A nanobody against a BON domain-containing protein

The starting design is a nanobody (VHH) that sits with all three CDR loops against a patch of helix, loop and strand on its target, a BON domain-containing protein from Planctomycetota. All structures here are computed, and the effect of each substitution is inferred from the predicted interface, not measured.

Target sequence (possibly a single domain): MLGKQGIPDKVLQKKVNQRLVRAGLGSGCSIAATVRNGQVTLSGMLQRDNQRRAVLRAASGVDGVKQVVDQLKVQIRKTYGKG

Starting nanobody: QVQLAESGGGLVQPGGSLRLSCSASGGTSSIAIAGWYRQAPGKQRELVASIFWKVLDITNYADSVKGRFTISRDNVEKRVYLEMNNLKPEDTAVYYCNAESHDGNYWGQGTQVTVSS

Predicted starting complex, target first:
């Protein structure tokens, strides 16, 4: 199915979105992926920095993706008792 | 399917340098992360360094090699490199190239690095 090049961005978008759902990040993360000419830009908020690897791996592993641009941020949500 | 082949291992004196190379072929467009692992006799295989295949400038290193080893990649030639400087006897191991893809992890056959005077 997937060729060496020329995979439509819409197809890549769906595949990337499916992989991100399966990465199991939970409701505390808000991730958006946009695809242009095989380049995937990932933006949004992670709960913990150790989730970044899984998100980047999920997007990077899609056949036909040429580059992933990491614009993910990590939110440290809780300031306990002092702030 | 991804096939990996390592080269560049050998015998070197303490303080010396080696450059390992890994050639990737087959379904390389699905590689997400490439890396180097090593295994010394009687020890578990351990991560040495990894690099994202499609994300610029994201690398990871074992603490024991930081500042001495450098991982890099060439997506055009489909190669991953490990520059090893200031080598120590404790770096002696078989070094394996690794590729993480959506359908599994792939390994090379390994290349021996021996650091001995």
């Amino acid at each position: 199915m997937l060729g060496k090049q020329g995979i439509p961005d819409k197809v890549l978008q769906k595949k990337v979105n499916q992989r991100l759902v399966r990465a199991g990040l939970g409701s505390g993360c808000s991730i958006a992926a946009t695809v242009r000419n095989g380049q995937v830009t990932l933006s949004g908020m992670l709960q913990r920095d150790n989730q970044r690897r899984a998100v980047l791996r999920a997007a990077s592993g899609v056949d036909g993706v040429k580059q992933v641009v990491d614009q993910l941020k990590v939110q440290i949500r809780k300031t306990y008792g002092k702030g | 399917q991804v096939q990996l082949a390592e080269s560049g291992g050998g015998l070197v004196q303490p303080g010396g340098s080696l450059r390992l190379s890994c050639s990737a072929s087959g379904g390389t467009s699905s590689i997400a992360i490439a890396g180097w692992y090593r295994q010394a006799p009687g020890k578990q295989r351990e991560l040495v360094a990894s690099i994202f295949w499609k994300v610029l400038d994201i690398t990871n290193y074992a603490d024991s090699v930081k500042g001495r080893f450098t991982i890099s990649r060439d997506n055009v030639e489909k190669r991953v490199y490990l520059e090893m400087n200031n080598l120590k006897p404790e770096d002696t191991a078989v070094y394996y190239c690794n590729a993480e893809s959506h359908d599994g992890n792939y390994w090379g056959q390994g290349t021996q690095v021996t650091v001995s005077s």

Numbering is sequential along each chain, not by an antibody scheme. CDR1 lies against target R53, R57, S60 and D63. CDR2 spans target residues from R53 to V68, and CDR3 meets target R19, R53 and R57.

Round 1 makes the substitution I58K in CDR2, where the isoleucine only grazes target L56 and D70. Predicted affinity rises sharply, and the variant becomes the current lead. K58 rests against target L56 and forms a salt bridge with D70, so the gain probably comes from giving that carboxylate a partner.

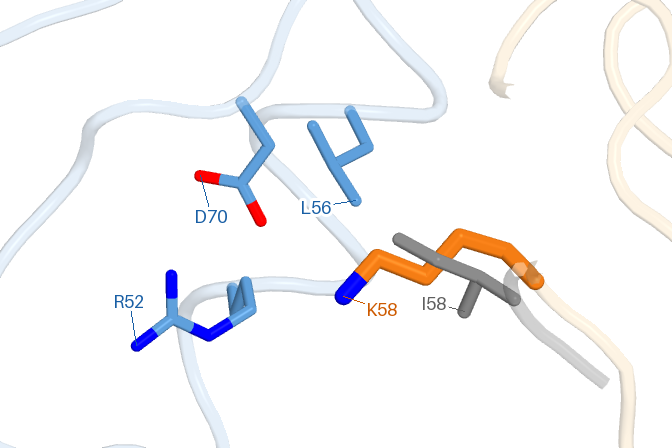
I58K beside target R52, L56 and D70, with the old side chain gray, the new one orange and target residues blue. Dashes in these pictures mark polar contacts in a single prediction; only those that persist from model to model count as bonds in the text.

Round 2 combines I31V and E100L. Binder I31 brushes target S60, while E100 forms salt bridges with target R53 and R57. The pair is strongly disfavored by the calculation, which finds no reliable pose. Losing the acid between two arginines is the likelier cause, though neither change is tested alone.

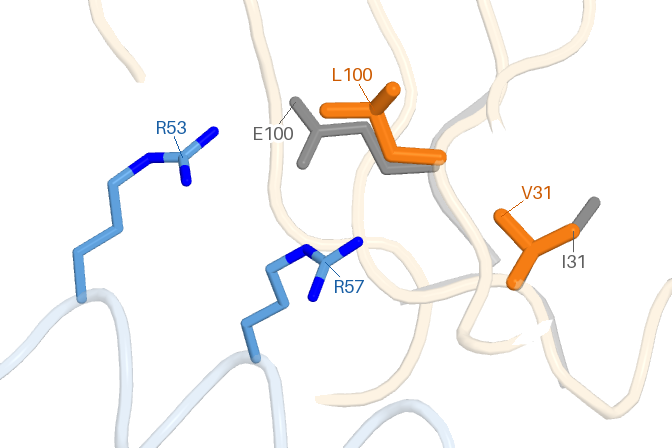
E100L and I31V overlaid on the earlier pose, with target R53 and R57.

Round 3 tries I33F in CDR1, where isoleucine lies against target R53 and R57. The modelled interface deteriorates badly, leaving the nanobody's placement uncertain. An aromatic ring may be too bulky for this space.

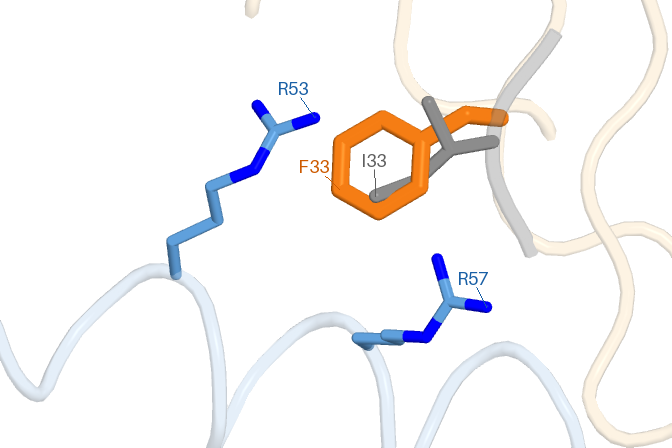
I33F with target R53 and R57.

Round 4 introduces G104D at a CDR3 position with no consistent target contact. This is predicted to be highly deleterious. The aspartate finds no steady partner either, so the contacts do not explain the result.

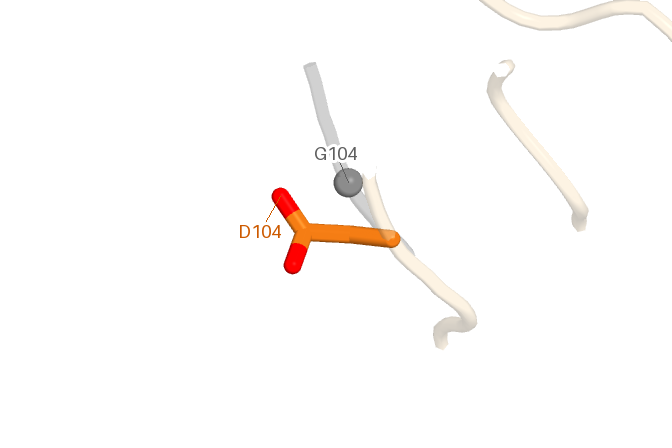
G104D in the binder.

Round 5 tests K54Y in CDR2. The lysine hydrogen-bonds to the backbone of target S60, V62 and V65, leans on S60 and V65, and pairs its main chain with target V68. Predicted affinity falls. Tyrosine keeps the main-chain bond and lies against target S60, V65 and K66, but the side-chain hydrogen bonds vanish, as does the bond from binder S29 to target D63. Lysine's ammonium group probably suits this cluster of backbone carbonyls better than a phenol does.

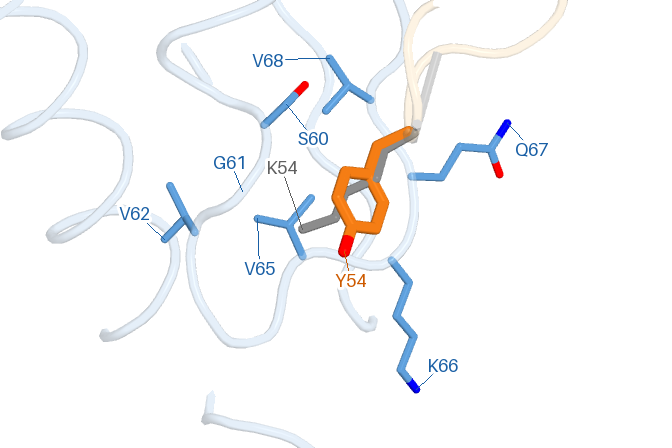
K54Y with target S60, G61, V62 and V65 through V68.

Round 6 makes I33K, replacing the isoleucine that rests on target R53 and R57. The change is predicted to weaken binding greatly, and no dependable pose emerges. A positive charge beside two arginines is plausibly repelled, and the compact hydrophobic shape is lost too.

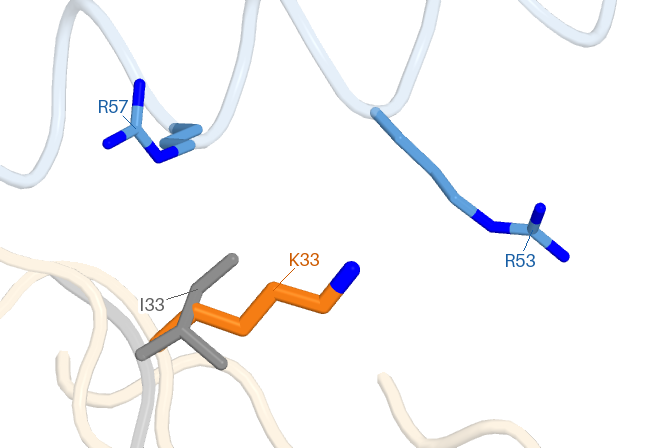
I33K with target R53 and R57.

Round 7 tries K54S, shortening the side chain that reaches the backbone of target S60, V62 and V65. Predicted affinity falls steeply, and the complex cannot be placed with confidence. Serine is presumably too short for either lysine's hydrogen bonds or the packing that tyrosine retains.

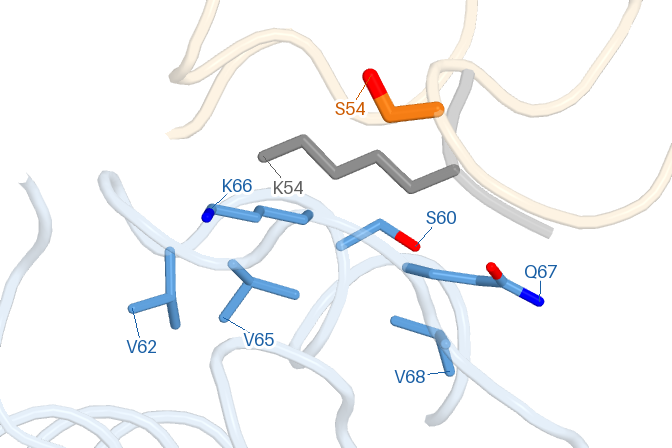
K54S overlaid on the earlier pose, with target S60, V62 and V65 through V68.

Round 8 pairs S29Y with I33Q. Binder S29 hydrogen-bonds to target D63, and I33 touches target R53 and R57. The calculation strongly disfavors the pair and yields no trustworthy pose. Either change could be responsible, although the result fits a preference for isoleucine at binder position 33.

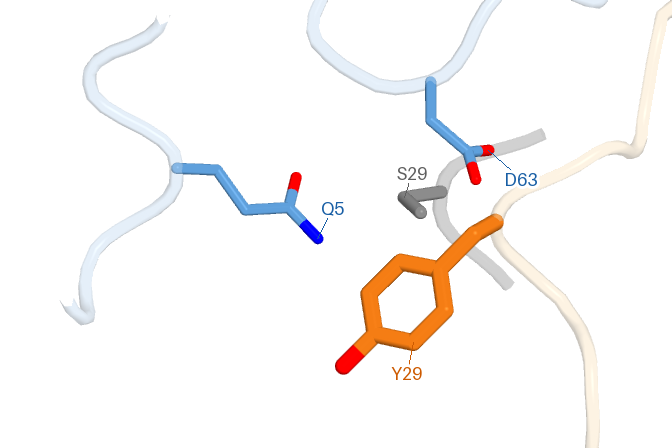
S29Y with target Q5 and D63.

Round 9 makes S29T and S101I. The first serine hydrogen-bonds to target D63, and the second uses its backbone to bond to target R57. The combination is predicted to be about neutral and is not kept. Both bonds survive, and binder K58 gains packing against target D70. The tolerance probably arises because threonine retains a hydroxyl and a backbone bond needs no particular side chain.

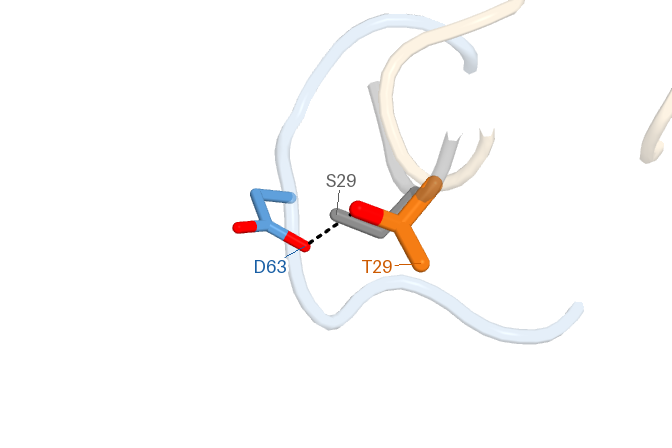
S29T with target D63.

Round 10 introduces A32Q in CDR1, where alanine nestles against target R57 and S60. The modelled interface deteriorates severely, with no reliable pose. A site that fits a methyl group likely has no room for glutamine.

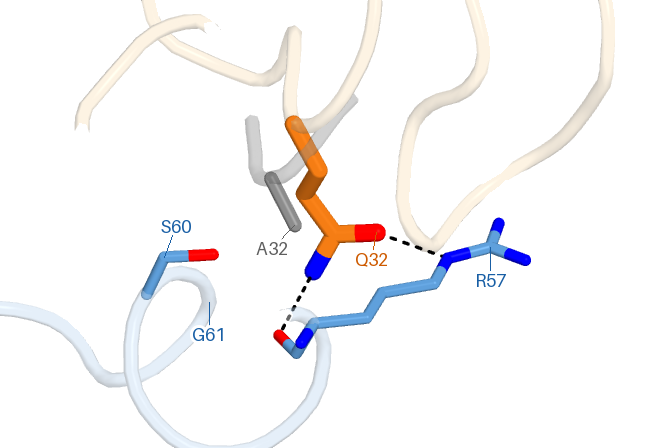
A32Q with target R57, S60 and G61.

Round 11 combines F52E and H102K. Binder F52 covers target R53, L56 and R57, and H102 lies against target R19. Together they are predicted to be very deleterious, and the binding mode becomes uncertain. Glutamate may be a poor neighbor for target L56, and lysine may be repelled by target R19, but the effects cannot be separated.

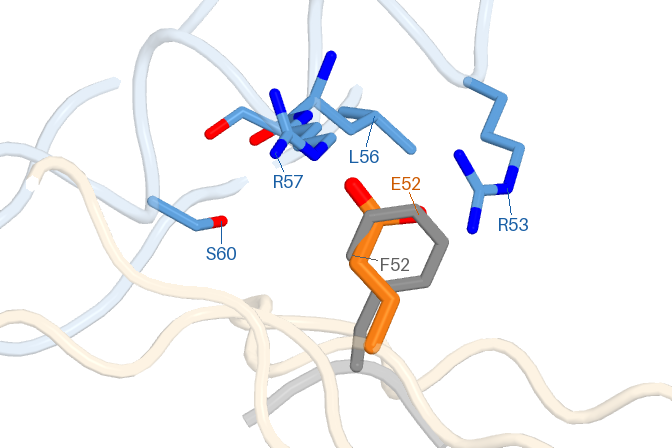
F52E overlaid on the earlier pose, with target R53, L56, R57 and S60.

Round 12 tests I31H, at a CDR1 residue that only skims target S60. Predicted affinity falls by a wide margin. Histidine makes the same faint contact, but binder S29 loses its bond to target D63. This suggests that position 31 helps shape the loop.

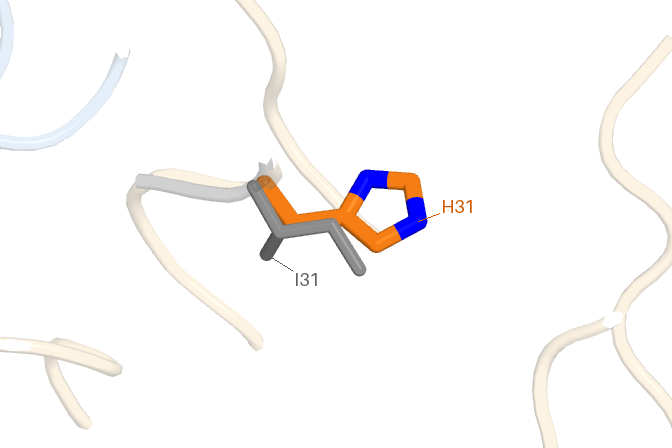
I31H in the binder.

Round 13 makes L56N in the binder's CDR2, where leucine lightly touches target Q67. The substitution is favored by the calculation and joins I58K in the current lead. Asparagine touches Q67 just as lightly, while binder K58 gains packing against target D70. That packing also appears in rounds 5 and 9 without a net benefit, so the contacts offer no clear explanation.

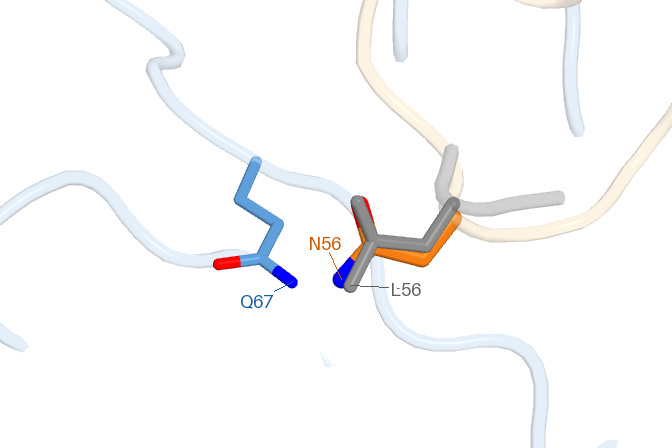
Binder L56N with target Q67.

Round 14 pairs S29N with F52I, altering the serine bonded to target D63 and the ring lying on target R53, L56 and R57. The pair is predicted to weaken binding. N29 only grazes target V62 and D63, I52 packs against target L56 alone, and binder E100 loses its salt bridge to target R53. New hydrogen bonds, from binder S50 to target R53 and from the backbones of binder A32 and K54 to target S60, apparently do not compensate. Either substitution could account for the decline.

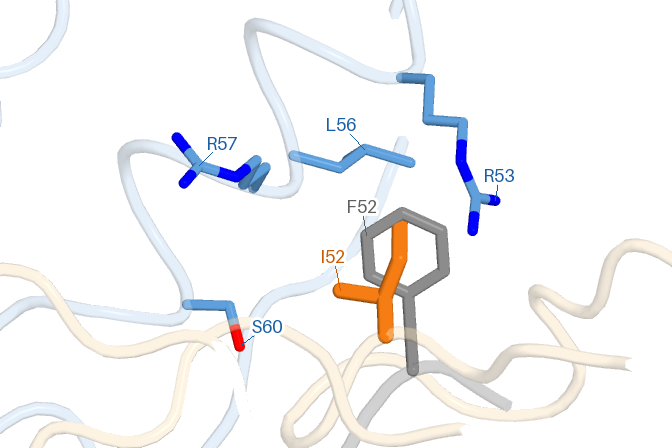
F52I with target R53, L56, R57 and S60.

Round 15 combines V55S and E100T. Binder V55 sits against target L56 and V68, and E100 pairs with target R53 and R57. Predicted affinity falls drastically, and no convincing pose remains. Removing a hydrophobic contact and the salt bridges together is the probable cause, with the share of each unknown.

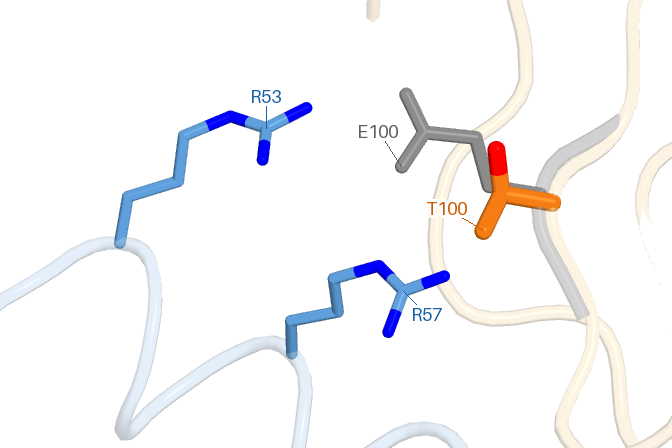
E100T overlaid on the earlier pose, with target R53 and R57.

Round 16 makes H102N and G104Y in CDR3. The histidine rests on target R19, and the glycine has no lasting target contact. The modelled interface improves, and both substitutions enter the current lead. N102 packs against target R19 and A58 and hydrogen-bonds to the A58 backbone. Binder D103 gains a salt bridge with target R19, and binder E100 adds packing against target R57. Y104 has no steady partner, so the gain may reflect a better-seated loop, to which either change could contribute.

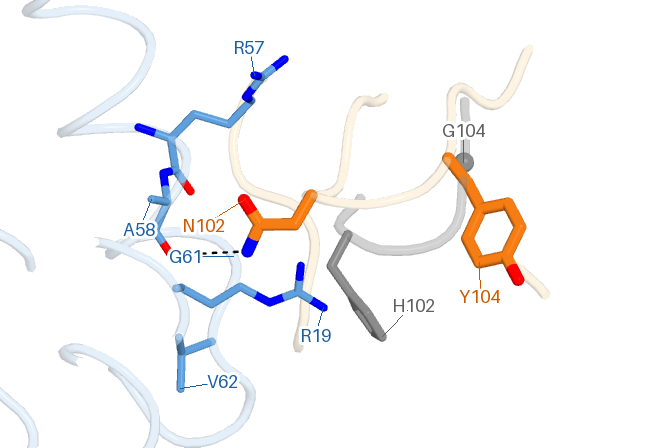
H102N and G104Y with target R19, R57, A58, G61 and V62.

Round 17 tries S30T and S101M. In the current lead, these serines only brush target G61 and R57, respectively. The pair is heavily disfavored by the calculation. T30 meets target D63 and binder K58 regains target L56, but M101 has no stable contact. Binder I33 loses target R53, and binder N102 loses its packing on target R19 and its bond to A58, suggesting that CDR1 and CDR3 both shift.

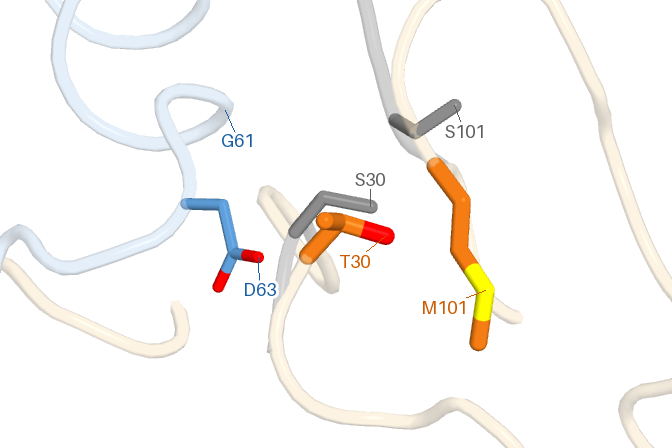
S30T and S101M with target G61 and D63.

The best design overall comes from round 16. It carries L56N, I58K, H102N and G104Y, and its predicted affinity is far above that of the start.

Final nanobody: QVQLAESGGGLVQPGGSLRLSCSASGGTSSIAIAGWYRQAPGKQRELVASIFWKVNDKTNYADSVKGRFTISRDNVEKRVYLEMNNLKPEDTAVYYCNAESNDYNYWGQGTQVTVSS

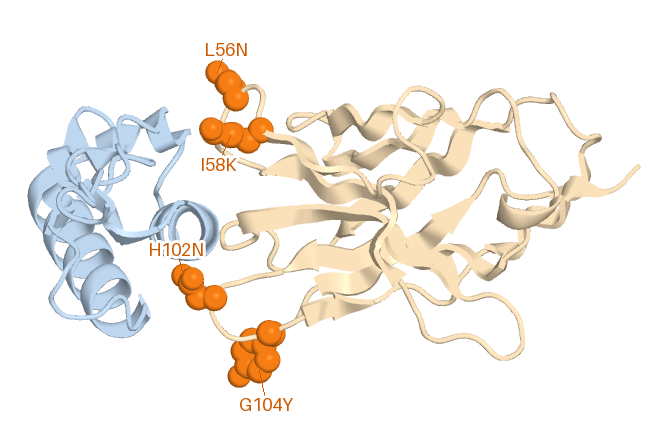
The final complex, with the target pale blue, the binder pale orange and the substituted side chains as orange spheres.

For this target, the predictions favor complementary charges: binder E100 against target R53 and R57, D103 against target R19, and K58 against target D70, even with target R52 close by. They also favor lysine at binder position 54 to reach the target's loop backbone, and a small hydroxyl side chain at 29 for target D63. Packing is best served by a small residue at 32, isoleucine at 33 and, judging only from paired changes, phenylalanine at 52 and valine at 55. Asparagine is preferred to leucine at binder position 56, and N102 and Y104 are supported as a pair.

The calculations argue against enlarging binder A32, putting a ring or positive charge at 33, replacing K54, and probably removing the acid at 100. Positions with little target contact also need care, since I31H, G104D and the S30T and S101M pair all carry large predicted penalties.